# Side-chain replacements in a minibinder for 5-formyltetrahydrofolate cyclo-ligase

Target sequence: MATPRLREGFILLDPEKIKNPKAAASIRGAFKHGKKTGIRGLKVNLIVEGSVVVDRRGGRLGKGGGFGDLEFAILREVGAITDTTPIATTVHPLQIVDEVPMAEHDVPVDFILTPDRIIETARVYPKPPGIIWELLSSDAYKRMPVLAELRGER

Starting binder sequence: GKQDYILIRFLSYEDFRFFFEFIVNNGDDAVIKPFEKPGVSKSTVESFIKVVRLLALFDEFEDEFDDDQ

Modelled complex:
């Protein structure tokens, strides 16, 4: 396997085992194959993701249908992250805009990482508290089978 | 916790290159200092820096390494 396909998946890395690519692949599989027990003991200390555009208040637009926002909601729902877990984004300075429209389910960022500086956002937007079940589409369940497993626990 | 992780999700591998340039030009301490916040461990930030450096090297050698070989 050469470079992982980054735009459609997660790389969950154990900081103590960063030279073990098989461990990273196994963690990615937990999200896609509905192994909720693989995520309930998970503790994520930092989230880093790319963005199409961001603003200095913490607004963020990702690529492709809110997939990263849904991943956040799942992690929040199972207790793997909290409101204080730092969220950073990696962008070029040209991707920093004046204002990004934000909906209730959109996840804001705390830090903007660029080639020449790190910017701490004003953090004016609340982070979603978990999964908003009534707003999930059938496509979300197809892309993240763990959602069906988590819903079935109700 | 027992299984401390960093979640990394990119739009493309070029996203890492933006930040790898910052690390090369400014050093690791320039990354660590802004993240000195309650609930953020220094070791987590240090591990993130190592991941960025590792992925930048992996990307550089991508065409020369093929898992199928």
């Amino acid at each position: 396997m050469a470079t992982p396909r980054l735009r459609e998946g997660f790389i969950l890395l154990d900081p103590e085992k960063i030279k073990n690519p098989k461990a990273a692949a196994s963690i990615r599989g937990a999200f896609k194959h509905g192994k909720k027990t693989g995520i309930r003991g998970l503790k994520v200390n930092l989230i880093v993701e790319g963005s199409v555009v961001v603003d200095r208040r913490g607004g963020r637009l990702g690529k492709g249908g809110g997939f990263g926002d849904l991943e956040f909601a799942i992690l929040r729902e199972v207790g793997a992250i909290t409101d204080t877990t730092p969220i950073a984004t990696t962008v070029h300075p040209l991707q920093i805009v004046d204002e990004v429209p934000m909906a209730e389910h959109d996840v804001p960022v705390d830090f903007i990482l660029t080639p020449d500086r790190i910017i701490e956002t004003a953090r004016v937007y609340p982070k979603p508290p978990g999964i908003i079940w009534e707003l999930l589409s059938s496509d979300a369940y197809k892309r993240m089978p763990v959602l069906a497993e988590l819903r079935g626990e109700r | 916790g027992k299984q401390d992780y960093i979640l990394i999700r990119f739009l493309s591998y070029e996203d890492f290159r933006f930040f790898f340039e910052f690390i090369v030009n400014n050093g690791d301490d320039a990354v660590i200092k802004p993240f000195e916040k309650p609930g953020v461990s220094k070791s987590t930030v240090e591990s993130f820096i190592k991941v960025v450096r590792l992925l930048a090297l992996f990307d550089e050698f991508e065409d020369e390494f093929d898992d199928d070989q």

The target is a 5-formyltetrahydrofolate cyclo-ligase from a marine sediment metagenome, and the binder has 69 residues. In the starting complex, binder residues 5 to 9 form a strand whose backbone hydrogen bonds to two target segments, Ile11 to Leu13 and Asn45 to Gly50. Binder helices cover a largely hydrophobic surface that includes target Leu46, Val48, Phe111, Leu113, Pro115 and Ile118.

All structures and outcomes here come from a model's assessment of the interface, not from experiments. Each round starts from the best design so far.

## Round 1: S12T and Y13F

The replacements S12T and Y13F are together predicted to be beneficial. Binder Ser12 and Tyr13 only graze target Leu6, and neither successor holds a steady contact. The pose shifts, however: binder Tyr5 gains contact with target Leu12 and a hydrogen bond to Asn45, while binder Leu11 trades target Ser51 and Lys63 for Val48. The benefit may come from this reseating. Both replacements are carried forward.

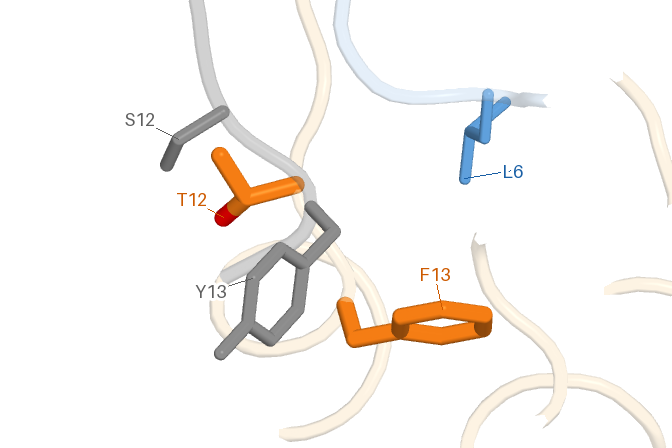
S12T and Y13F near target Leu6, with old side chains gray, new ones orange and target residues blue. The close-ups each come from a single predicted structure, whose polar contacts are dashed; a bond that most other predictions lack is treated as absent in the text.

## Round 2: L11E, V40I and D63L

With L11E, V40I and D63L, the design is much less likely to bind, by the model. Binder Leu11 lies against target Val48, Glu49, Gly50 and Thr90, whereas Glu11 meets only target Lys63 in a shifted pose. Binder position 40 keeps target Pro86, and position 63 has no steady partner either way. A plausible cause is that a carboxylate cannot fill leucine's partly nonpolar niche.

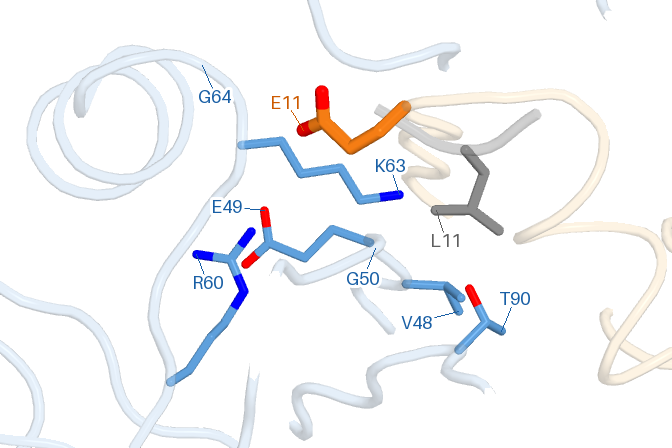
L11E among target Val48, Glu49, Gly50, Lys63 and Thr90.

## Round 3: F19Y and D67E

F19Y and D67E are predicted to destabilize the complex greatly. Binder Phe19 rests on target Leu113 and Ile118, while binder Asp67 only brushes target Lys22 and Ala25. The variant cannot be placed reliably, so its contacts are unknown, but burying a tyrosine hydroxyl among aliphatic side chains could be costly.

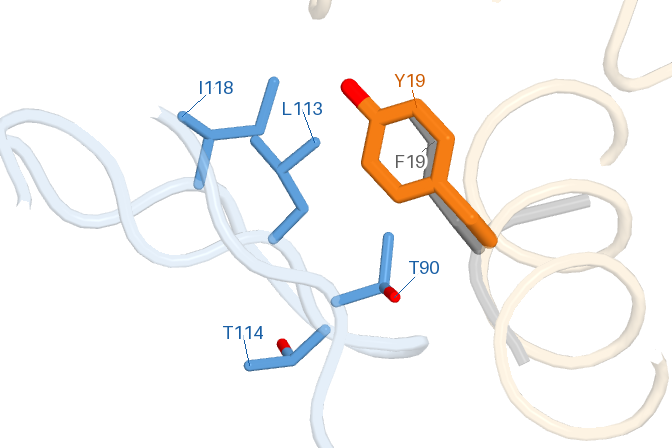
F19Y laid onto the earlier pose, beside target Thr90, Leu113 and Ile118.

## Round 4: I6R and F22A

Combining I6R with F22A is predicted to be strongly deleterious, and no dependable pose results. Binder Ile6 pairs its backbone with target Leu13 and touches Leu46, while binder Phe22 spans target Pro115 to Ile118. Arginine brings charge to a hydrophobic spot and alanine removes a broad ring, so either could be responsible.

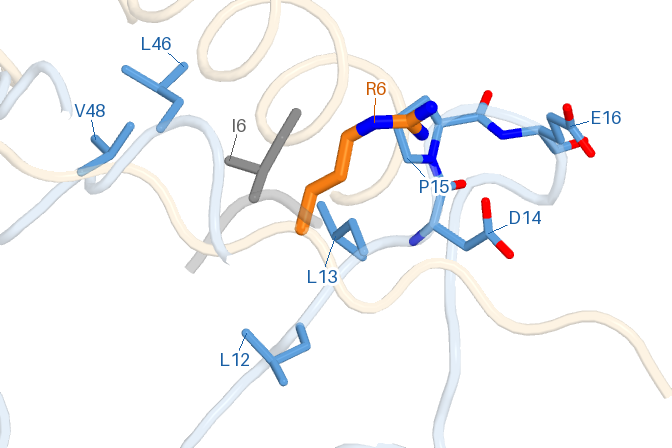
I6R overlaid on the earlier pose, with target Leu13, Asp14, Leu46 and Val48.

## Round 5: D15N and V51P

The model makes binding far less likely after D15N and V51P. Binder Asp15 forms a salt bridge with target Lys63, and binder Val51 contacts target Leu13. The new arrangement is uncertain, but asparagine lacks the charge for that bridge, and proline may disrupt the binder's third helix.

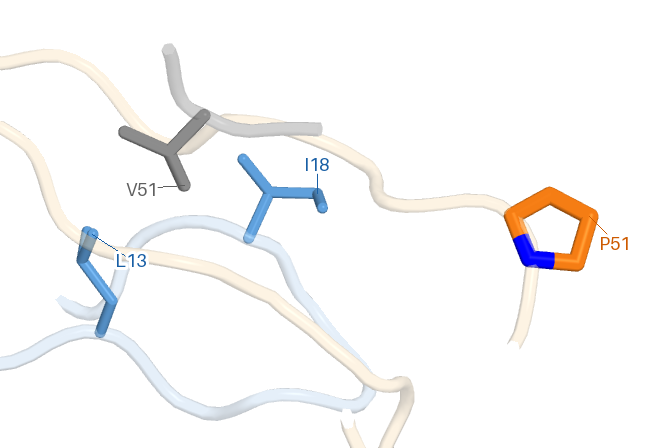
V51P placed on the earlier pose, near target Leu13 and Ile18.

## Round 6: I6V, L7M and P34M

A large predicted destabilization follows I6V, L7M and P34M. Beforehand, binder Leu7 nestles among target Phe10, Leu12 and Ile47, and binder Ile6 and Pro34 touch target Leu46 and Ile118, respectively. The variant has no trustworthy pose. Since all three replacements stay nonpolar, shape seems to matter as well as hydrophobicity.

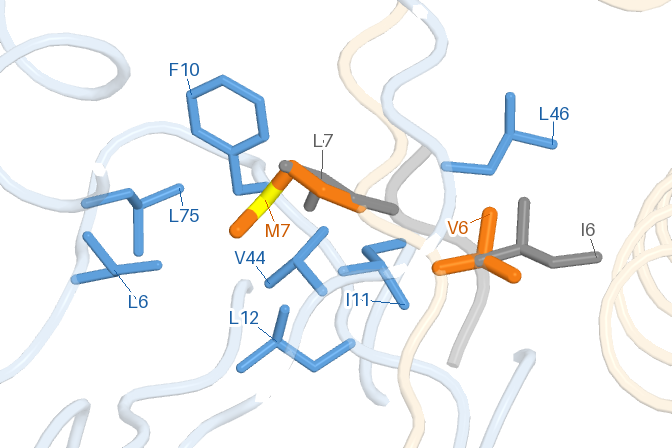
L7M and I6V with target Phe10, Leu12, Val44 and Leu46.

## Round 7: F10A, F48T and E64P

F10A, F48T and E64P are predicted to be highly deleterious, leaving the binder's placement unresolved. Binder Phe10 lies along target Lys63, Gly64 and Gly68, and binder Phe48 covers target Leu46, Val48 and Leu113. Losing both rings probably removes much buried surface. Binder Glu64 has no steady partner, though proline could disturb its helix.

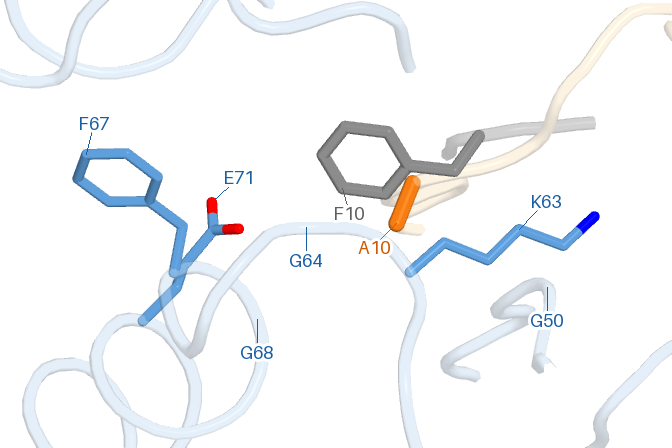
F10A beside target Lys63, Gly64, Phe67 and Gly68.

## Round 8: F35N, D63Q and D66E

The variant with F35N, D63Q and D66E is much less likely to bind, by the model, and its pose is unclear. Of the original binder residues, only Phe35 steadily meets the target, at Leu46 and Phe111. Small, polar asparagine seems a poor match for that patch, although its effect is not isolated.

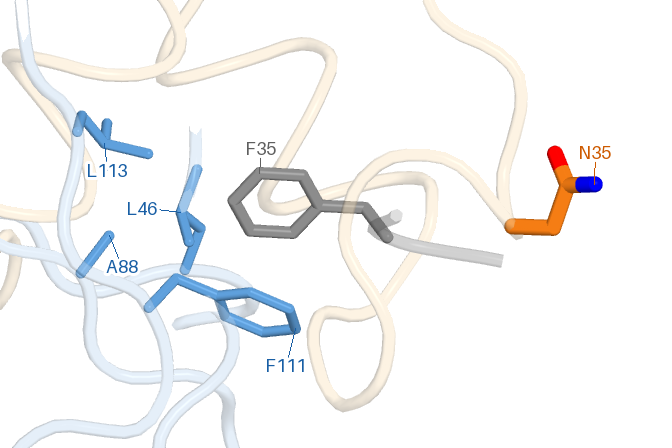
F35N superposed on the earlier pose, with target Leu46, Ala88, Phe111 and Leu113.

## Round 9: I6V, D15Y and D67Q

Together, I6V, D15Y and D67Q are predicted to destabilize the complex severely. Binder Val6 still reaches target Leu46, and binder Gln67 has no steady contact. Binder Tyr15 gives up the salt bridge to target Lys63 and meets Thr90, Val91 and Gln95, hydrogen bonding to the last. As the pose shifts, binder Ile8 loses its backbone pairing with target Ile11. The new contacts apparently do not repay these losses.

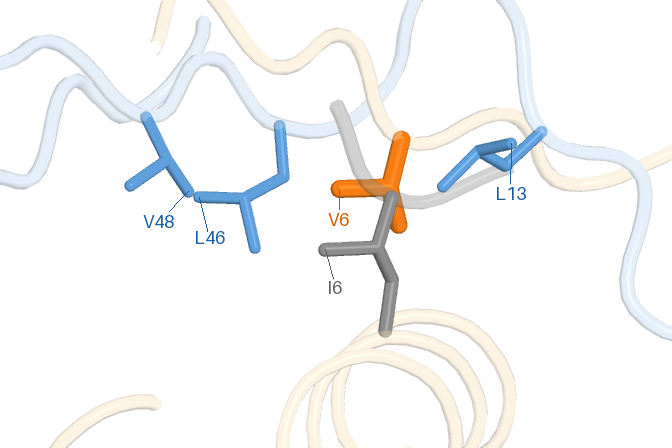
I6V next to target Leu13, Leu46 and Val48.

## Round 10: Q3R and L7S

Q3R with L7S is predicted to be very deleterious. Binder Arg3 gains a salt bridge with target Asp14. Binder Ser7 retains its backbone bonds and target Ile47, but loses leucine's contacts with target Phe10 and Leu12. The pose shifts, and binder Ile6 and Ile8 no longer pair with target Leu13 and Ile11. This suggests that the leucine side chain helps hold the neighboring strands together.

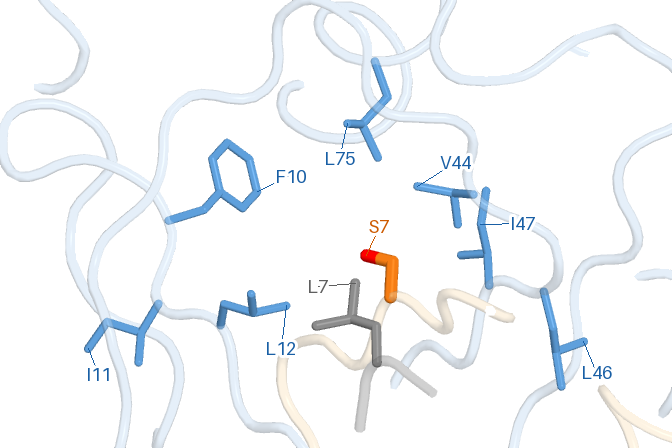
L7S amid target Phe10, Leu12, Leu46 and Ile47.

## Round 11: K50R, D63K and F65R

K50R, D63K and F65R are predicted to be neutral as a set. Binder Arg50 touches target Ile18 as lysine does, binder position 63 still lacks a steady partner, and binder Arg65 loses phenylalanine's contact with target Ile11. These positions appear tolerant of positive charge, but the best design so far remains that of round 1.

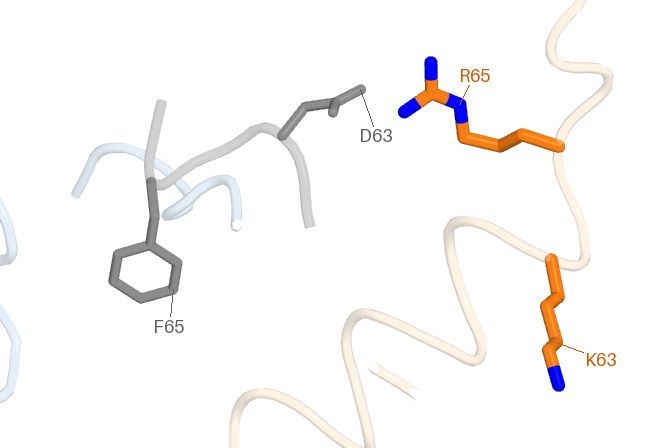
F65R and D63K, with the old binder laid onto the new pose and no target residue close enough to draw.

## Round 12: Q3Y, I8E and F16V

By the model, Q3Y, I8E and F16V make binding far less likely, with no reliable pose. Binder Gln3 and Phe16 have little or no target contact, but binder Ile8 pairs with the backbone of target Ile11 and leans on Leu13. Glutamate is charged and favors strands less than isoleucine, making I8E the likeliest cause.

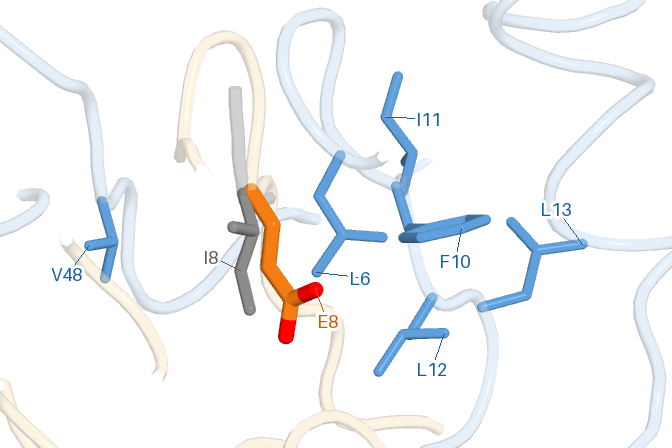
I8E near target Ile11, Leu13 and Val48.

## Round 13: L7R, F35Y and S47W

The complex is predicted to be greatly destabilized by L7R, F35Y and S47W. The new contacts cannot be assigned. Arginine would put charge where binder Leu7 meets target Phe10 and Leu12, tyrosine would add a hydroxyl near target Leu46 and Phe111, and tryptophan might crowd target Pro15, which binder Ser47 touches.

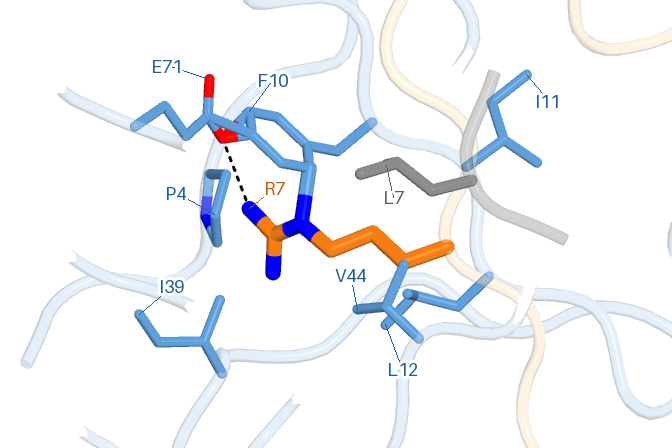
L7R with target Phe10, Leu12, Val44 and Glu71.

## Round 14: L7F and F35K

L7F plus F35K is predicted to be strongly deleterious, again without a credible pose. Phenylalanine may fit poorly in leucine's space between target Phe10, Leu12 and Ile47, and lysine brings charge toward target Leu46 and Phe111. The two effects cannot be separated.

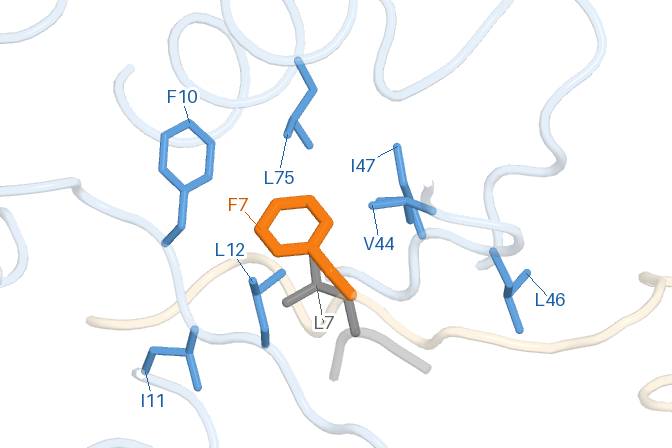
L7F among target Phe10, Leu12, Ile47 and Leu75.

## Round 15: R9M, F16Y and F48V

R9M, F16Y and F48V leave the design much less likely to bind, by the model, and its placement uncertain. Methionine cannot reproduce the salt bridge from binder Arg9 to target Glu71. Valine probably covers less of target Leu46, Val48 and Leu113 than binder Phe48 does. Binder Phe16 has no steady contact to lose.

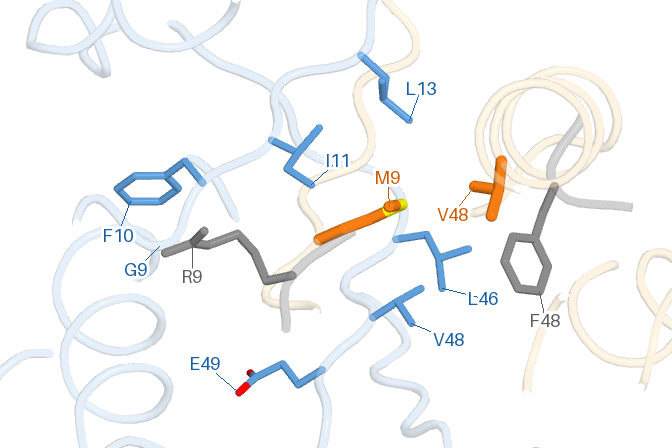
R9M and F48V with target Phe10, Leu46, Val48 and Glu49.

## Round 16: F48H and D63H

F48H and D63H are predicted to destabilize the complex sharply, and the pose is undetermined. Binder Asp63 makes no steady contact and accepts lysine in round 11, so suspicion falls on F48H. Histidine keeps a ring but is smaller and more polar, which probably suits target Leu46, Val48 and Leu113 poorly.

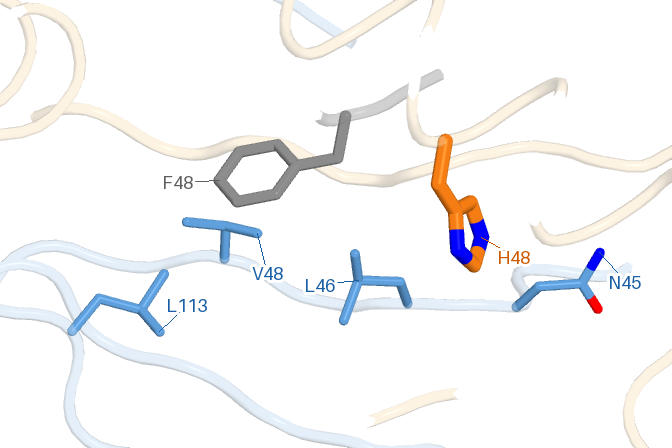
F48H beside target Asn45, Leu46, Val48 and Leu113.

## Round 17: R9Q, F22Q and K37R

The predicted effect of R9Q, F22Q and K37R is highly deleterious. The binder adopts a different pose, with Gln9 near target Leu12, Leu42, Lys43 and Asn45 instead of arginine's partners Val48, Gly50 and Glu71. Binder Gln22 loses the target's Pro115 to Ile118 stretch, and binder position 37 has no steady contact before or after. Removing two anchors may let the binder slip out of register.

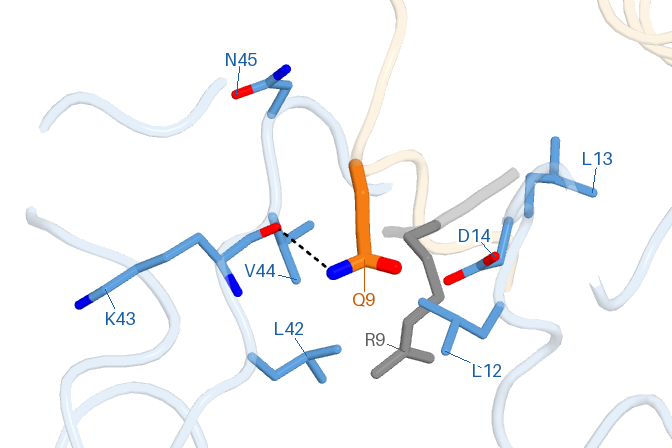
R9Q near target Leu12, Leu42, Lys43 and Asn45, with the old binder laid onto the new pose.

## Round 18: F18D, P34A and L55Y

F18D, P34A and L55Y are predicted to stabilize the complex, and all are kept. Binder Asp18 retains target Pro115 but loses phenylalanine's contact with His92. Binder Ala34 still touches target Ile118, and binder Tyr55 makes a faint new contact with target Ile11. Elsewhere, binder Val51 gains target Ile18, and binder Tyr5 loses a hydrogen bond to target Asn45. These small changes do not clearly explain the improvement.

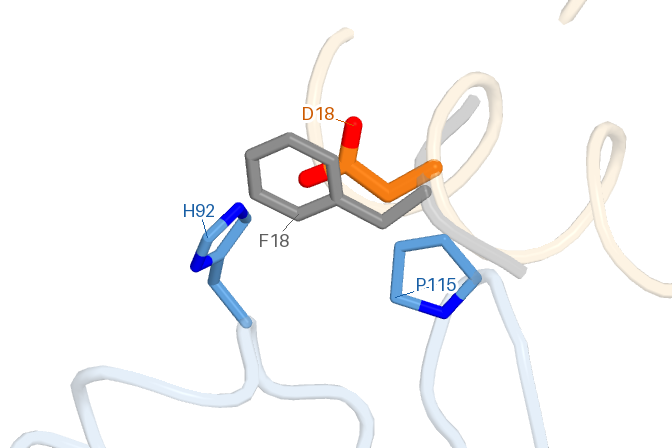
F18D beside target His92 and Pro115.

## The design with S12T, Y13F, F18D, P34A and L55Y

The best design overall combines rounds 1 and 18. Its interface is modelled with confidence, and it is predicted to be far more likely to bind than the starting design.

Final binder sequence: GKQDYILIRFLTFEDFRDFFEFIVNNGDDAVIKAFEKPGVSKSTVESFIKVVRLYALFDEFEDEFDDDQ

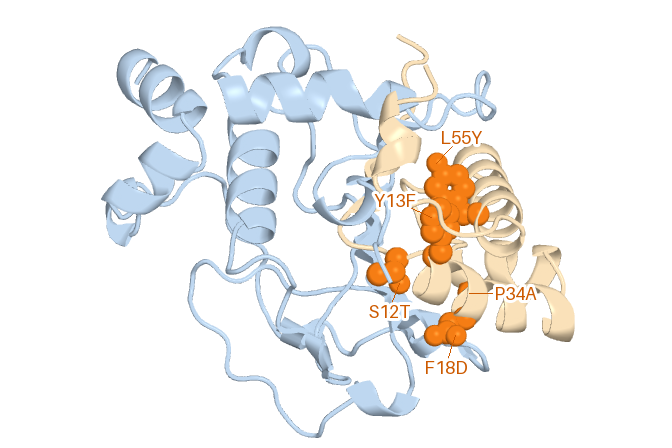
The final complex, with the target pale blue, the binder pale orange and side chains that differ from the start as orange spheres.

## What the target wants from a binder

The predictions favor a binder strand that pairs with both target segments, with hydrophobic Ile6, Leu7 and Ile8 at its center and Leu11 just beyond. They also favor binder phenylalanines at 19, 22, 35 and 48, covering the target's nonpolar surface from Leu46 and Val48 across to Leu113, Pro115 and Ile118. Complementary charges complete the interface: binder Arg9 with target Glu71, and binder Asp15 with target Lys63.

Binder positions 12, 13, 18, 34, 50, 55, 63 and 65 each accept at least one replacement. The predictions disfavor adding charge or polarity at the hydrophobic anchors, shrinking or reshaping them, and introducing proline into the third or fourth helix. Because every round changes several residues, these preferences are inferences, best supported at binder Leu7, Phe35 and Phe48, where every variant tried is predicted to be much less likely to bind.